The target is the bacterial PTS system lactose-specific transporter subunit IIA.

Target sequence: MEKYEQIAFQIISNVGMAKSTFMEAISKSKEGNYTDADNLLKEGNQYLIDGHKVHKDLIQEEAKGESIPMNLLLVHAEDQLMSSEIIKEMAKELIYIHKHYKNN

Starting nanobody, numbered sequentially rather than by an antibody scheme: QVQLVESGGGLVQAGGSLRLSCAASGFTEKINAMWWYRQAPGKEREWVAAIFISDGFIWYADSVKGRFTISRDNAKNTVYLQMNSLKPEDTAVYYCNVGTGVPGQPLPEYWGQGTQVTVSA

The predicted pose of the binder on its target:
């Protein structure tokens, strides 16, 4: 029954924390607080890793030949994983820019 | 102390309405999702509705779409479930849960004591 909903909820929850944390890291770099920005980037990346660990459960069920329901909840979980990866890469670049161009 | 306190259950006739509340307290981590599920005797738990704070996404199970509405109080860690047009098959103990965690730790599953909803024919 609803292990797939629980998996989706956990993915969305973890990657939502990652996205929020990456956005906070960018904000700290704009304030010149690069130590906090770097720490937040690490923290956000750990949330993203946790989201991927939960996502592996879904992959394992599909590999067993289980029919995985295709619904908006699962589609949302997948799109949030991708968007969080993109935001991570953008946060890394923005922190680098603020750190190396603001004082130099 | 982490706490989830469900309330608002009761006995109601079919076609009636109830409003459930879930107050979350004692969390040091940010809460980024809140949801409801229910369990009737002898049945597996069923996810009912969820609200995701980071992106505003709201989800409903097919069995409750159009009858139940999830909402939250932005000033408090409180989620509500407005249940309209109740049916006897909605009879269950209703629980809430929250999405939160410590990075690198397993996602904990928090449970309240639940609130009983009984819908008579």
């Amino acid at each position: 029954m609803e292990k797939y909903e629980q998996i989706a909820f956990q993915i969305i929850s973890n990657v939502g924390m990652a996205k929020s944390t990456f956005m906070e890291a960018i904000s700290k770099s704009k304030e010149g607080n690069y130590t906090d920005a770097d720490n937040l980037l690490k923290e956000g990346n750990q949330y993203l890793i946790d989201g991927h660990k939960v996502h592996k459960d879904l992959i394992q069920e599909e590999a067993k030949g289980e029919s995985i329901p295709m619904n908006l909840l699962l589609v949302h979980a997948e799109d949030q994983l991708m968007s969080s990866e993109i935001i991570k890469e953008m946060a890394k670049e923005l922190i680098y820019i603020h750190k190396h161009y603001k004082n130099n | 102390q982490v706490q989830l306190v469900e309330s608002g259950g009761g006995l109601v006739q079919a076609g009636g309405s109830l409003r459930l509340s879930c107050a979350a307290s004692g969390f040091t981590e940010k809460i980024n999702a809140m949801w409801w599920y229910r369990q009737a005797p002898g049945k597996e738990r069923e996810w009912v509705a969820a609200i995701f704070i980071s992106d505003g996404f709201i989800w409903y199970a097919d069995s409750v779409k159009g009858r139940f509405t999830i909402s939250r109080d932005n000033a408090k860690n409180t989620v509500y479930l407005q249940m309209n047009s109740l049916k006897p098959e909605d009879t269950a103990v209703y629980y809430c849960n929250v999405g939160t965690g410590v990075p690198g730790q397993p996602l904990p599953e928090y449970w309240g004591q639940g609130t009983q909803v009984t819908v008579s024919a």

All structures and outcomes here were computed, and none was confirmed by experiment.

## Thr100 to Asn

Thr100, in the binder's CDR3 loop, had no consistent contact with the target. Introducing Asn gave no real shift in predicted binding, so the starting sequence remained the working design.

Asn100 found no steady partner either. The pose moved, and the binder gained a hydrogen bond from Trp59 to the target's Glu5 while losing one from Gly101 to the target's Tyr47. Those changes may have offset each other.

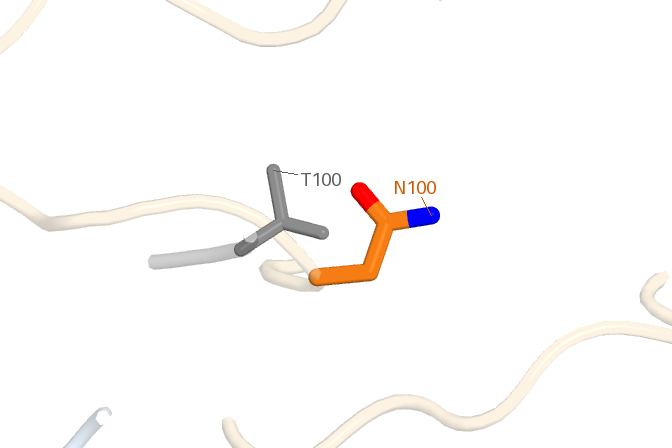
Thr100 to Asn, with no target residue near enough to draw; close-ups show the old side chain in gray, the new in orange and target residues in blue. In every panel, a dashed line is a polar contact in that particular model; the text counts only contacts that most of the models share.

## Gly104 to Pro

Further along CDR3, the backbone of Gly104 hydrogen-bonded to the target's Asp50. Adding Pro was predicted to make binding much weaker, and the edit was dropped.

The mutant could not be placed reliably on the target. Proline restricts the backbone and lacks an amide hydrogen, so it probably could not reproduce glycine's geometry.

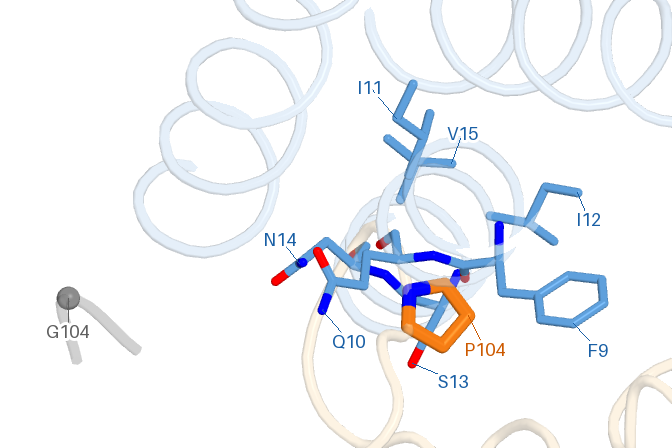
Gly104 to Pro, laid onto the earlier pose, with target residues Phe9 through Val15.

## Asp55 to Tyr

Asp55, in the binder's CDR2, formed a hydrogen bond with the target's His76. Tyr proved unfavorable for modelled binding and was not kept.

No trustworthy pose emerged. A compact carboxylate is a natural partner for histidine, and a bulky, neutral ring was probably a poor substitute.

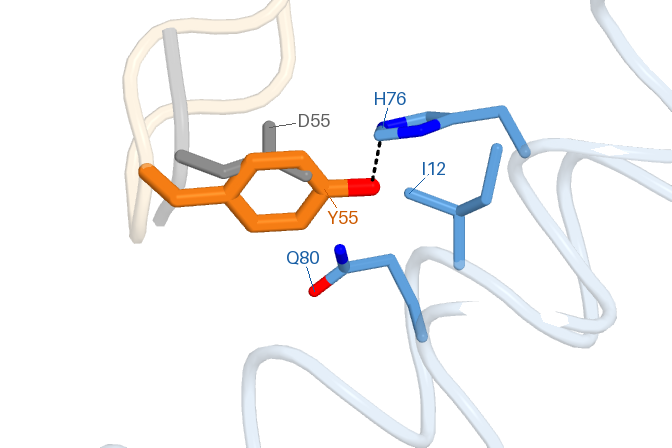
Asp55 to Tyr, with the target's Ile12, His76 and Gln80.

## Leu107 to His

Leu107, in CDR3, rested against the target's Gln10. The His mutant's predicted binding was judged better, and it became the working design.

His107 kept that contact, while the binder's Phe57 picked up the target's Ile12. A polar ring may suit a glutamine neighbor better than leucine's hydrocarbon does, although no new hydrogen bond appeared.

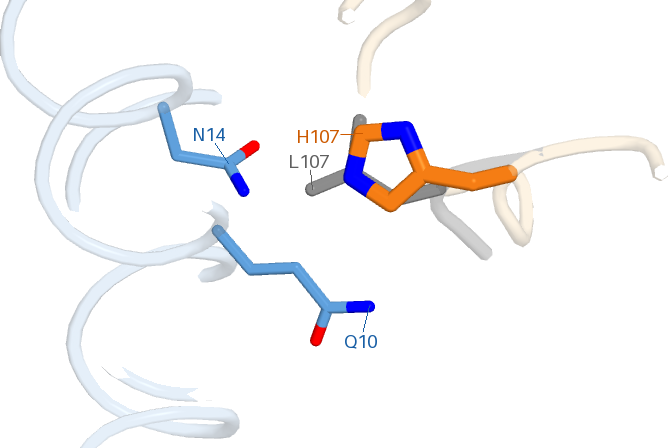
Leu107 to His, with the target's Gln10 and Asn14.

## Ser54 to Asp

Ser54, in CDR2, sat against Gly16 on a target helix. Introducing Asp brought a decline in predicted binding, and the working design stayed as it was.

Asp54 still touched Gly16, while the binder's Phe57 traded the target's Ile12 for Leu72. In this pose, a charge with no evident partner may have been costly to hold against the helix.

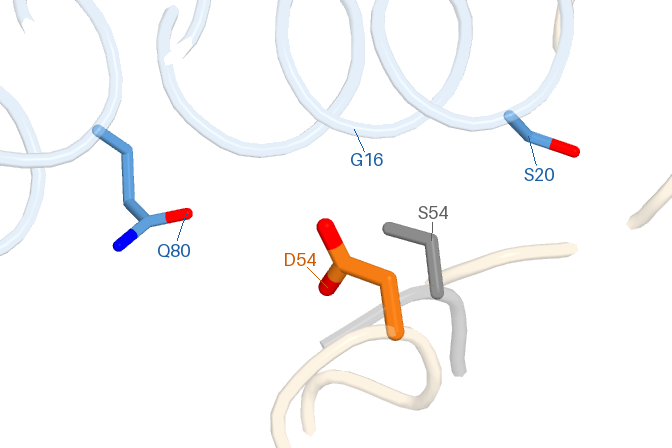
Ser54 to Asp, with the target's Gly16, Ser20 and Gln80.

## Gly101 to Pro and Val102 to Gly

In CDR3, Gly101 made a backbone hydrogen bond to the target's Tyr47, and Val102 only grazed Tyr47 and Asp50. Together, the edits were expected to weaken binding, and the mutant was set aside.

The pose shifted. Pro101 lay against the target's Met17 and Tyr47 without the old hydrogen bond, and Gly102 formed a backbone bond to the target's Asn14. The binder's Pro103 lost the target's Gln46 and Tyr47, and Phe57 lost Ile12. These losses may have outweighed the gains, but this mutant could not separate the two edits.

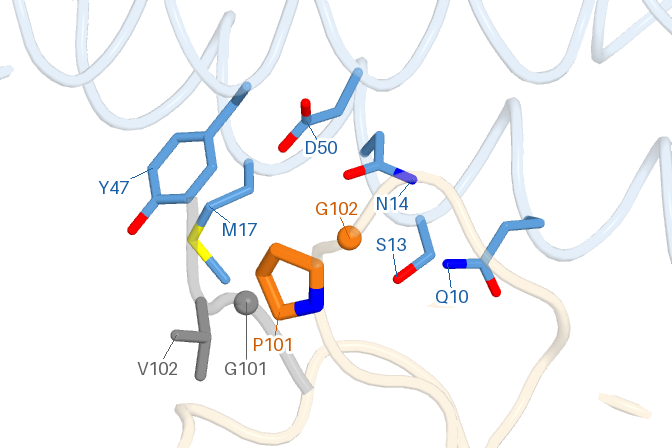
Gly101 to Pro and Val102 to Gly, with target residues including Asn14, Met17 and Tyr47.

## Gly99 to Leu

Gly99, near the start of CDR3, just brushed the target's Ser13. Leu was strongly unfavorable for predicted binding and was discarded.

The mutant had no dependable pose. A lightly touching glycine need not mark a cavity: leucine may have crowded the helix or disturbed the base of the loop.

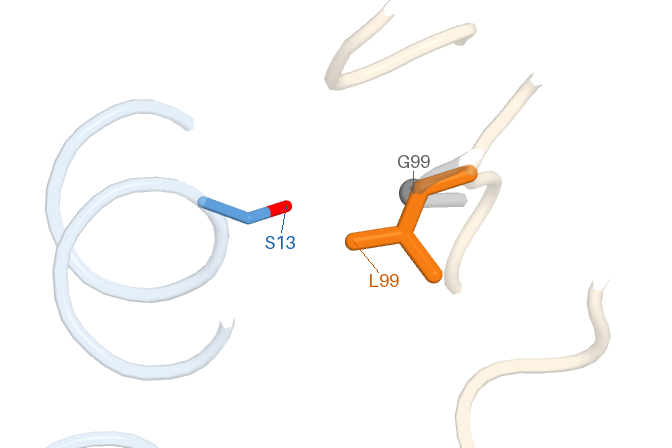
Gly99 to Leu, with the target's Ser13.

## Ser54 to Asp and Pro103 to Arg

The binder's Ser54 touched the target's Gly16, while Pro103 in CDR3 leaned on the target's Gln46 and Tyr47. This mutant's computed binding was judged better, and both edits entered the working design.

The pose changed, with Arg103 making a backbone hydrogen bond to the target's Ser13 and Asp54 only skimming Gly16. The binder's Trp59 gained a hydrogen bond to the target's Glu5, while Asn32 lost one to the Ser13 backbone. Since Asp54 alone had hurt, the gain seemed to depend on Arg103, though it was never tested by itself. Removing proline may have freed the loop to settle along the Ser13 helix.

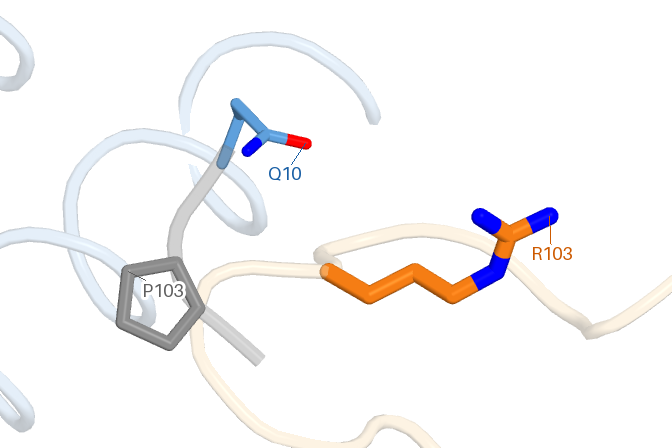
Pro103 to Arg, with the old binder laid onto the new pose and the target's Gln10 shown.

## Val102 to Gly

In the new pose, the binder's Val102 made a backbone hydrogen bond to the target's Gln10 and nestled among Asn14, Met17 and Tyr47. Introducing Gly gave an improvement in predicted binding, and the edit was carried forward.

Gly102 hydrogen-bonded through its backbone to both Gln10 and Asn14. Elsewhere, the binder's Lys30, Asp54 and Phe57 gained contact with the target's Met17, Gly16 and Ile12, respectively. Shedding the side chain probably let the backbone fit the helix more closely. The same edit had been part of a weaker mutant, but with Pro101 and Pro103 on either side.

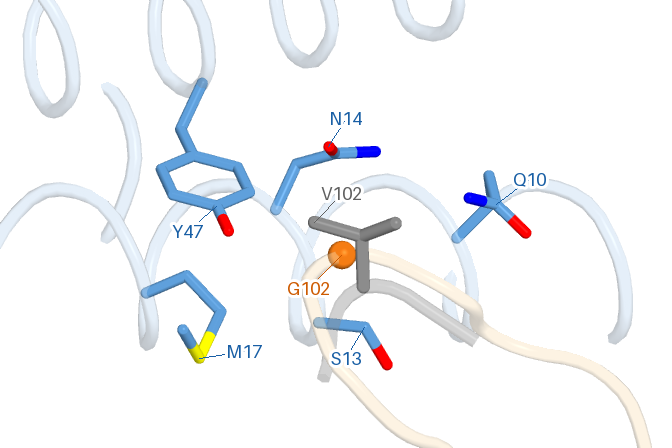
Val102 to Gly, with the target's Gln10, Ser13, Asn14, Met17 and Tyr47.

## Asn32 to Ser

Asn32, in the binder's CDR1, rested on the target's Met17. Adding Ser was predicted to leave binding about the same, so Asn stayed.

Ser32 kept the contact, suggesting that either small polar residue could serve. The binder's Gly102 and Gly104 lost their hydrogen bonds to the target's Gln10, and the contacts did not explain why this cost so little.

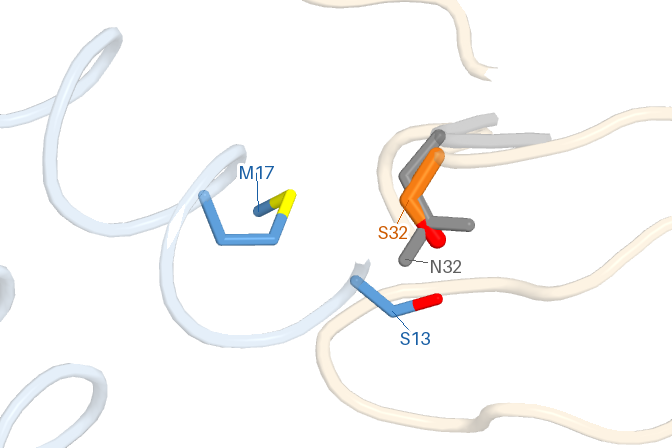
Asn32 to Ser, with the target's Ser13 and Met17.

## Gly101 to Pro

The binder's Gly101 now made only glancing contact with the target's Ser13, Met17 and Tyr47. Pro was highly unfavorable for modelled binding and was rejected.

Pro101 pressed against Met17 and Tyr47, and the binder's Thr100, Gly102 and Asp54 gained hydrogen bonds. However, bonds from Lys30 to the target's Ser20 and from Trp59 to the target's Glu5 disappeared. Both mutants containing Pro101 fared worse, suggesting that a rigid residue here strained the loop despite the added contact.

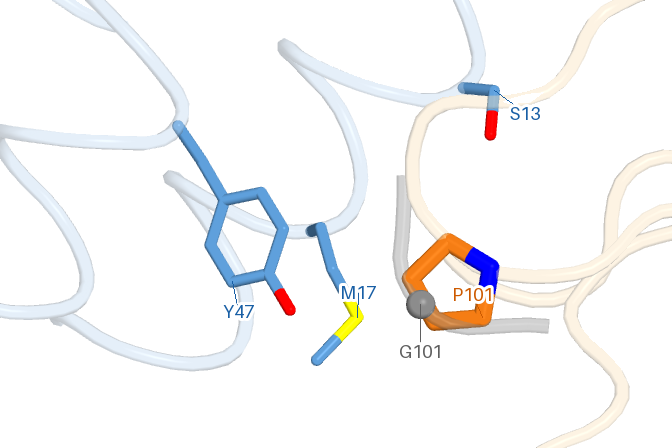
Gly101 to Pro, with the target's Ser13, Met17 and Tyr47.

## Gly104 to Val

In the working design, Gly104 made a backbone hydrogen bond to the target's Gln10. The Val mutant's predicted binding was judged worse, and Gly was retained.

Val104 lay against the target's Phe9 and Gln10 but lacked that bond. The binder's Gly102 and Arg103 also lost their bonds to the target's Asn14 and Ser13. Like proline earlier, branched valine probably denied the loop a shape that glycine allowed.

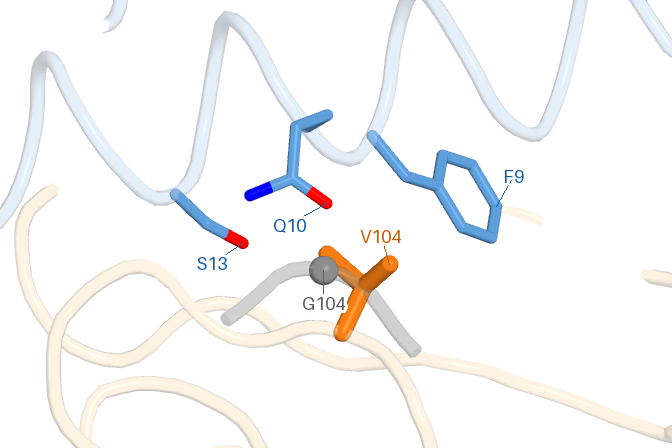
Gly104 to Val, with the target's Phe9, Gln10 and Ser13.

## Gly102 to Ile

The binder's Gly102 held the target's Gln10 and Asn14 through backbone hydrogen bonds. Introducing Ile caused a steep decline in predicted binding, and the edit was left behind.

No credible pose was found. Gly had already improved on Val here, so a still larger branched side chain likely kept the backbone from the helix.

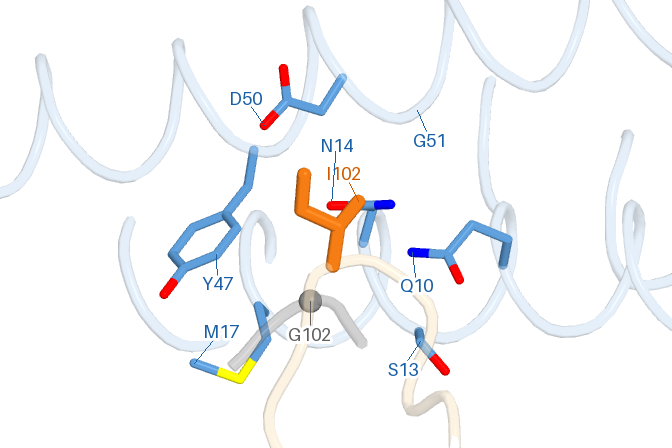
Gly102 to Ile, laid onto the earlier pose, with target residues including Gln10, Asn14 and Tyr47.

## Asp55 to Asn and Gly102 to Glu

The binder's Asp55 touched and hydrogen-bonded to the target's His76, while Gly102 bonded to the target's Gln10 and Asn14. The pair of edits was expected to make binding far weaker, and neither was kept.

The mutant's placement was uncertain. Asn removed a charge beside His76, and Glu added bulk and charge to a seemingly tight spot. Either or both could have been responsible.

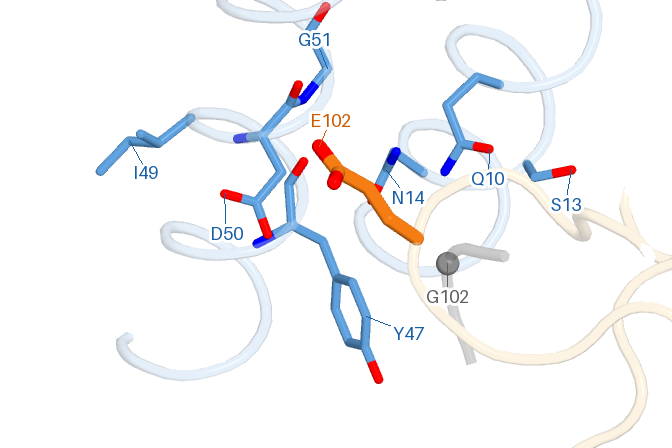
Gly102 to Glu, laid onto the earlier pose, with target residues including Gln10, Asn14 and Asp50.

## Gly102 to Met

This mutant again replaced the glycine whose backbone bonded to the target's Gln10 and Asn14. Met was very unfavorable for computed binding, so Gly stayed.

Once more, the pose was unreliable. Methionine is flexible and unbranched, which suggested that the trouble at this position was bulk, or the loss of glycine's backbone freedom, rather than branching alone.

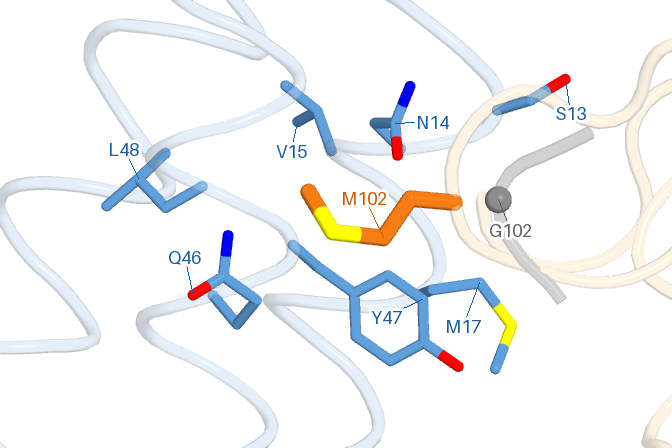
Gly102 to Met, laid onto the earlier pose, with target residues including Asn14, Met17 and Tyr47.

## Phe57 to Leu

Phe57, in the binder's CDR2, spanned the target's Ile12, Leu73 and His76. The Leu mutant's predicted binding was judged worse, and the working design was unchanged.

Leu57 kept Leu73 and His76 but no longer reached Ile12. Although the binder made new contacts through Asn32 and Asp55, Ala50 lost the target's Phe9, and Trp59 lost Asn71 and its bond to Glu5. The broad ring probably filled this patch better and steadied its neighbors.

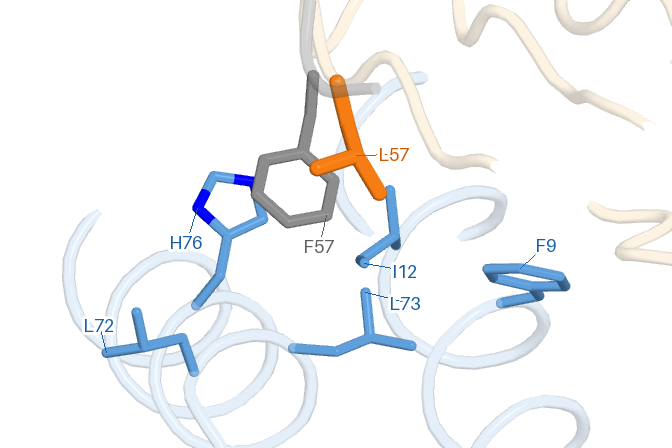
Phe57 to Leu, with the target's Phe9, Ile12, Leu72, Leu73 and His76.

## The final design

The best design carried Ser54 to Asp, Val102 to Gly, Pro103 to Arg and Leu107 to His. Its interface was modelled with confidence, and its predicted binding was far better than the start's.

Final sequence: QVQLVESGGGLVQAGGSLRLSCAASGFTEKINAMWWYRQAPGKEREWVAAIFIDDGFIWYADSVKGRFTISRDNAKNTVYLQMNSLKPEDTAVYYCNVGTGGRGQPHPEYWGQGTQVTVSA

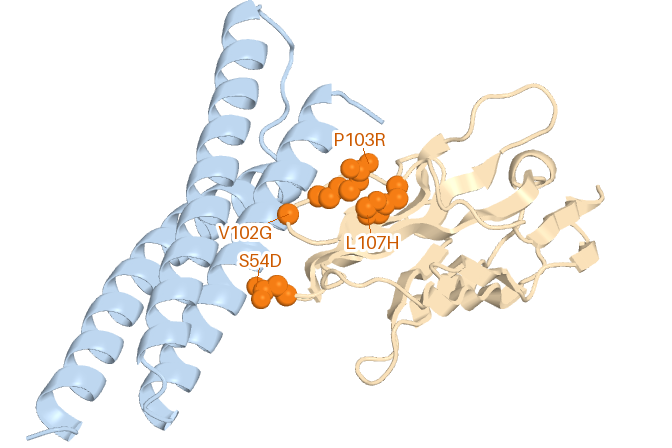
The whole final complex, with the target in pale blue, the binder in pale orange and side chains that differ from the start as orange spheres.

## What this target wants

The predictions favored aromatic cover for the target's hydrophobic patch around Phe9, Ile12, Leu72 and Leu73. The binder's Trp47, Phe52, Phe57 and Trp59 supplied it along with Ala50, though only Phe57 was tested. Polar partners bordered the patch, with the binder's Asp55 bonding to the target's His76, Trp59 to Glu5, and Lys30 to Ser20.

Along the target's Gln10, Ser13 and Asn14, the predictions favored a pliable CDR3 that hydrogen-bonded through the backbone of Gly102, Arg103 and Gly104. His was preferred to Leu at binder position 107, position 32 accepted Asn or Ser, and position 100 accepted Thr or Asn. Asp54 appeared in an improved mutant only alongside Arg103.

The edits to avoid, by these predictions, were added bulk or rigidity at the binder's glycines 99, 101, 102 and 104, a large neutral ring in place of Asp55, and a smaller side chain in place of Phe57.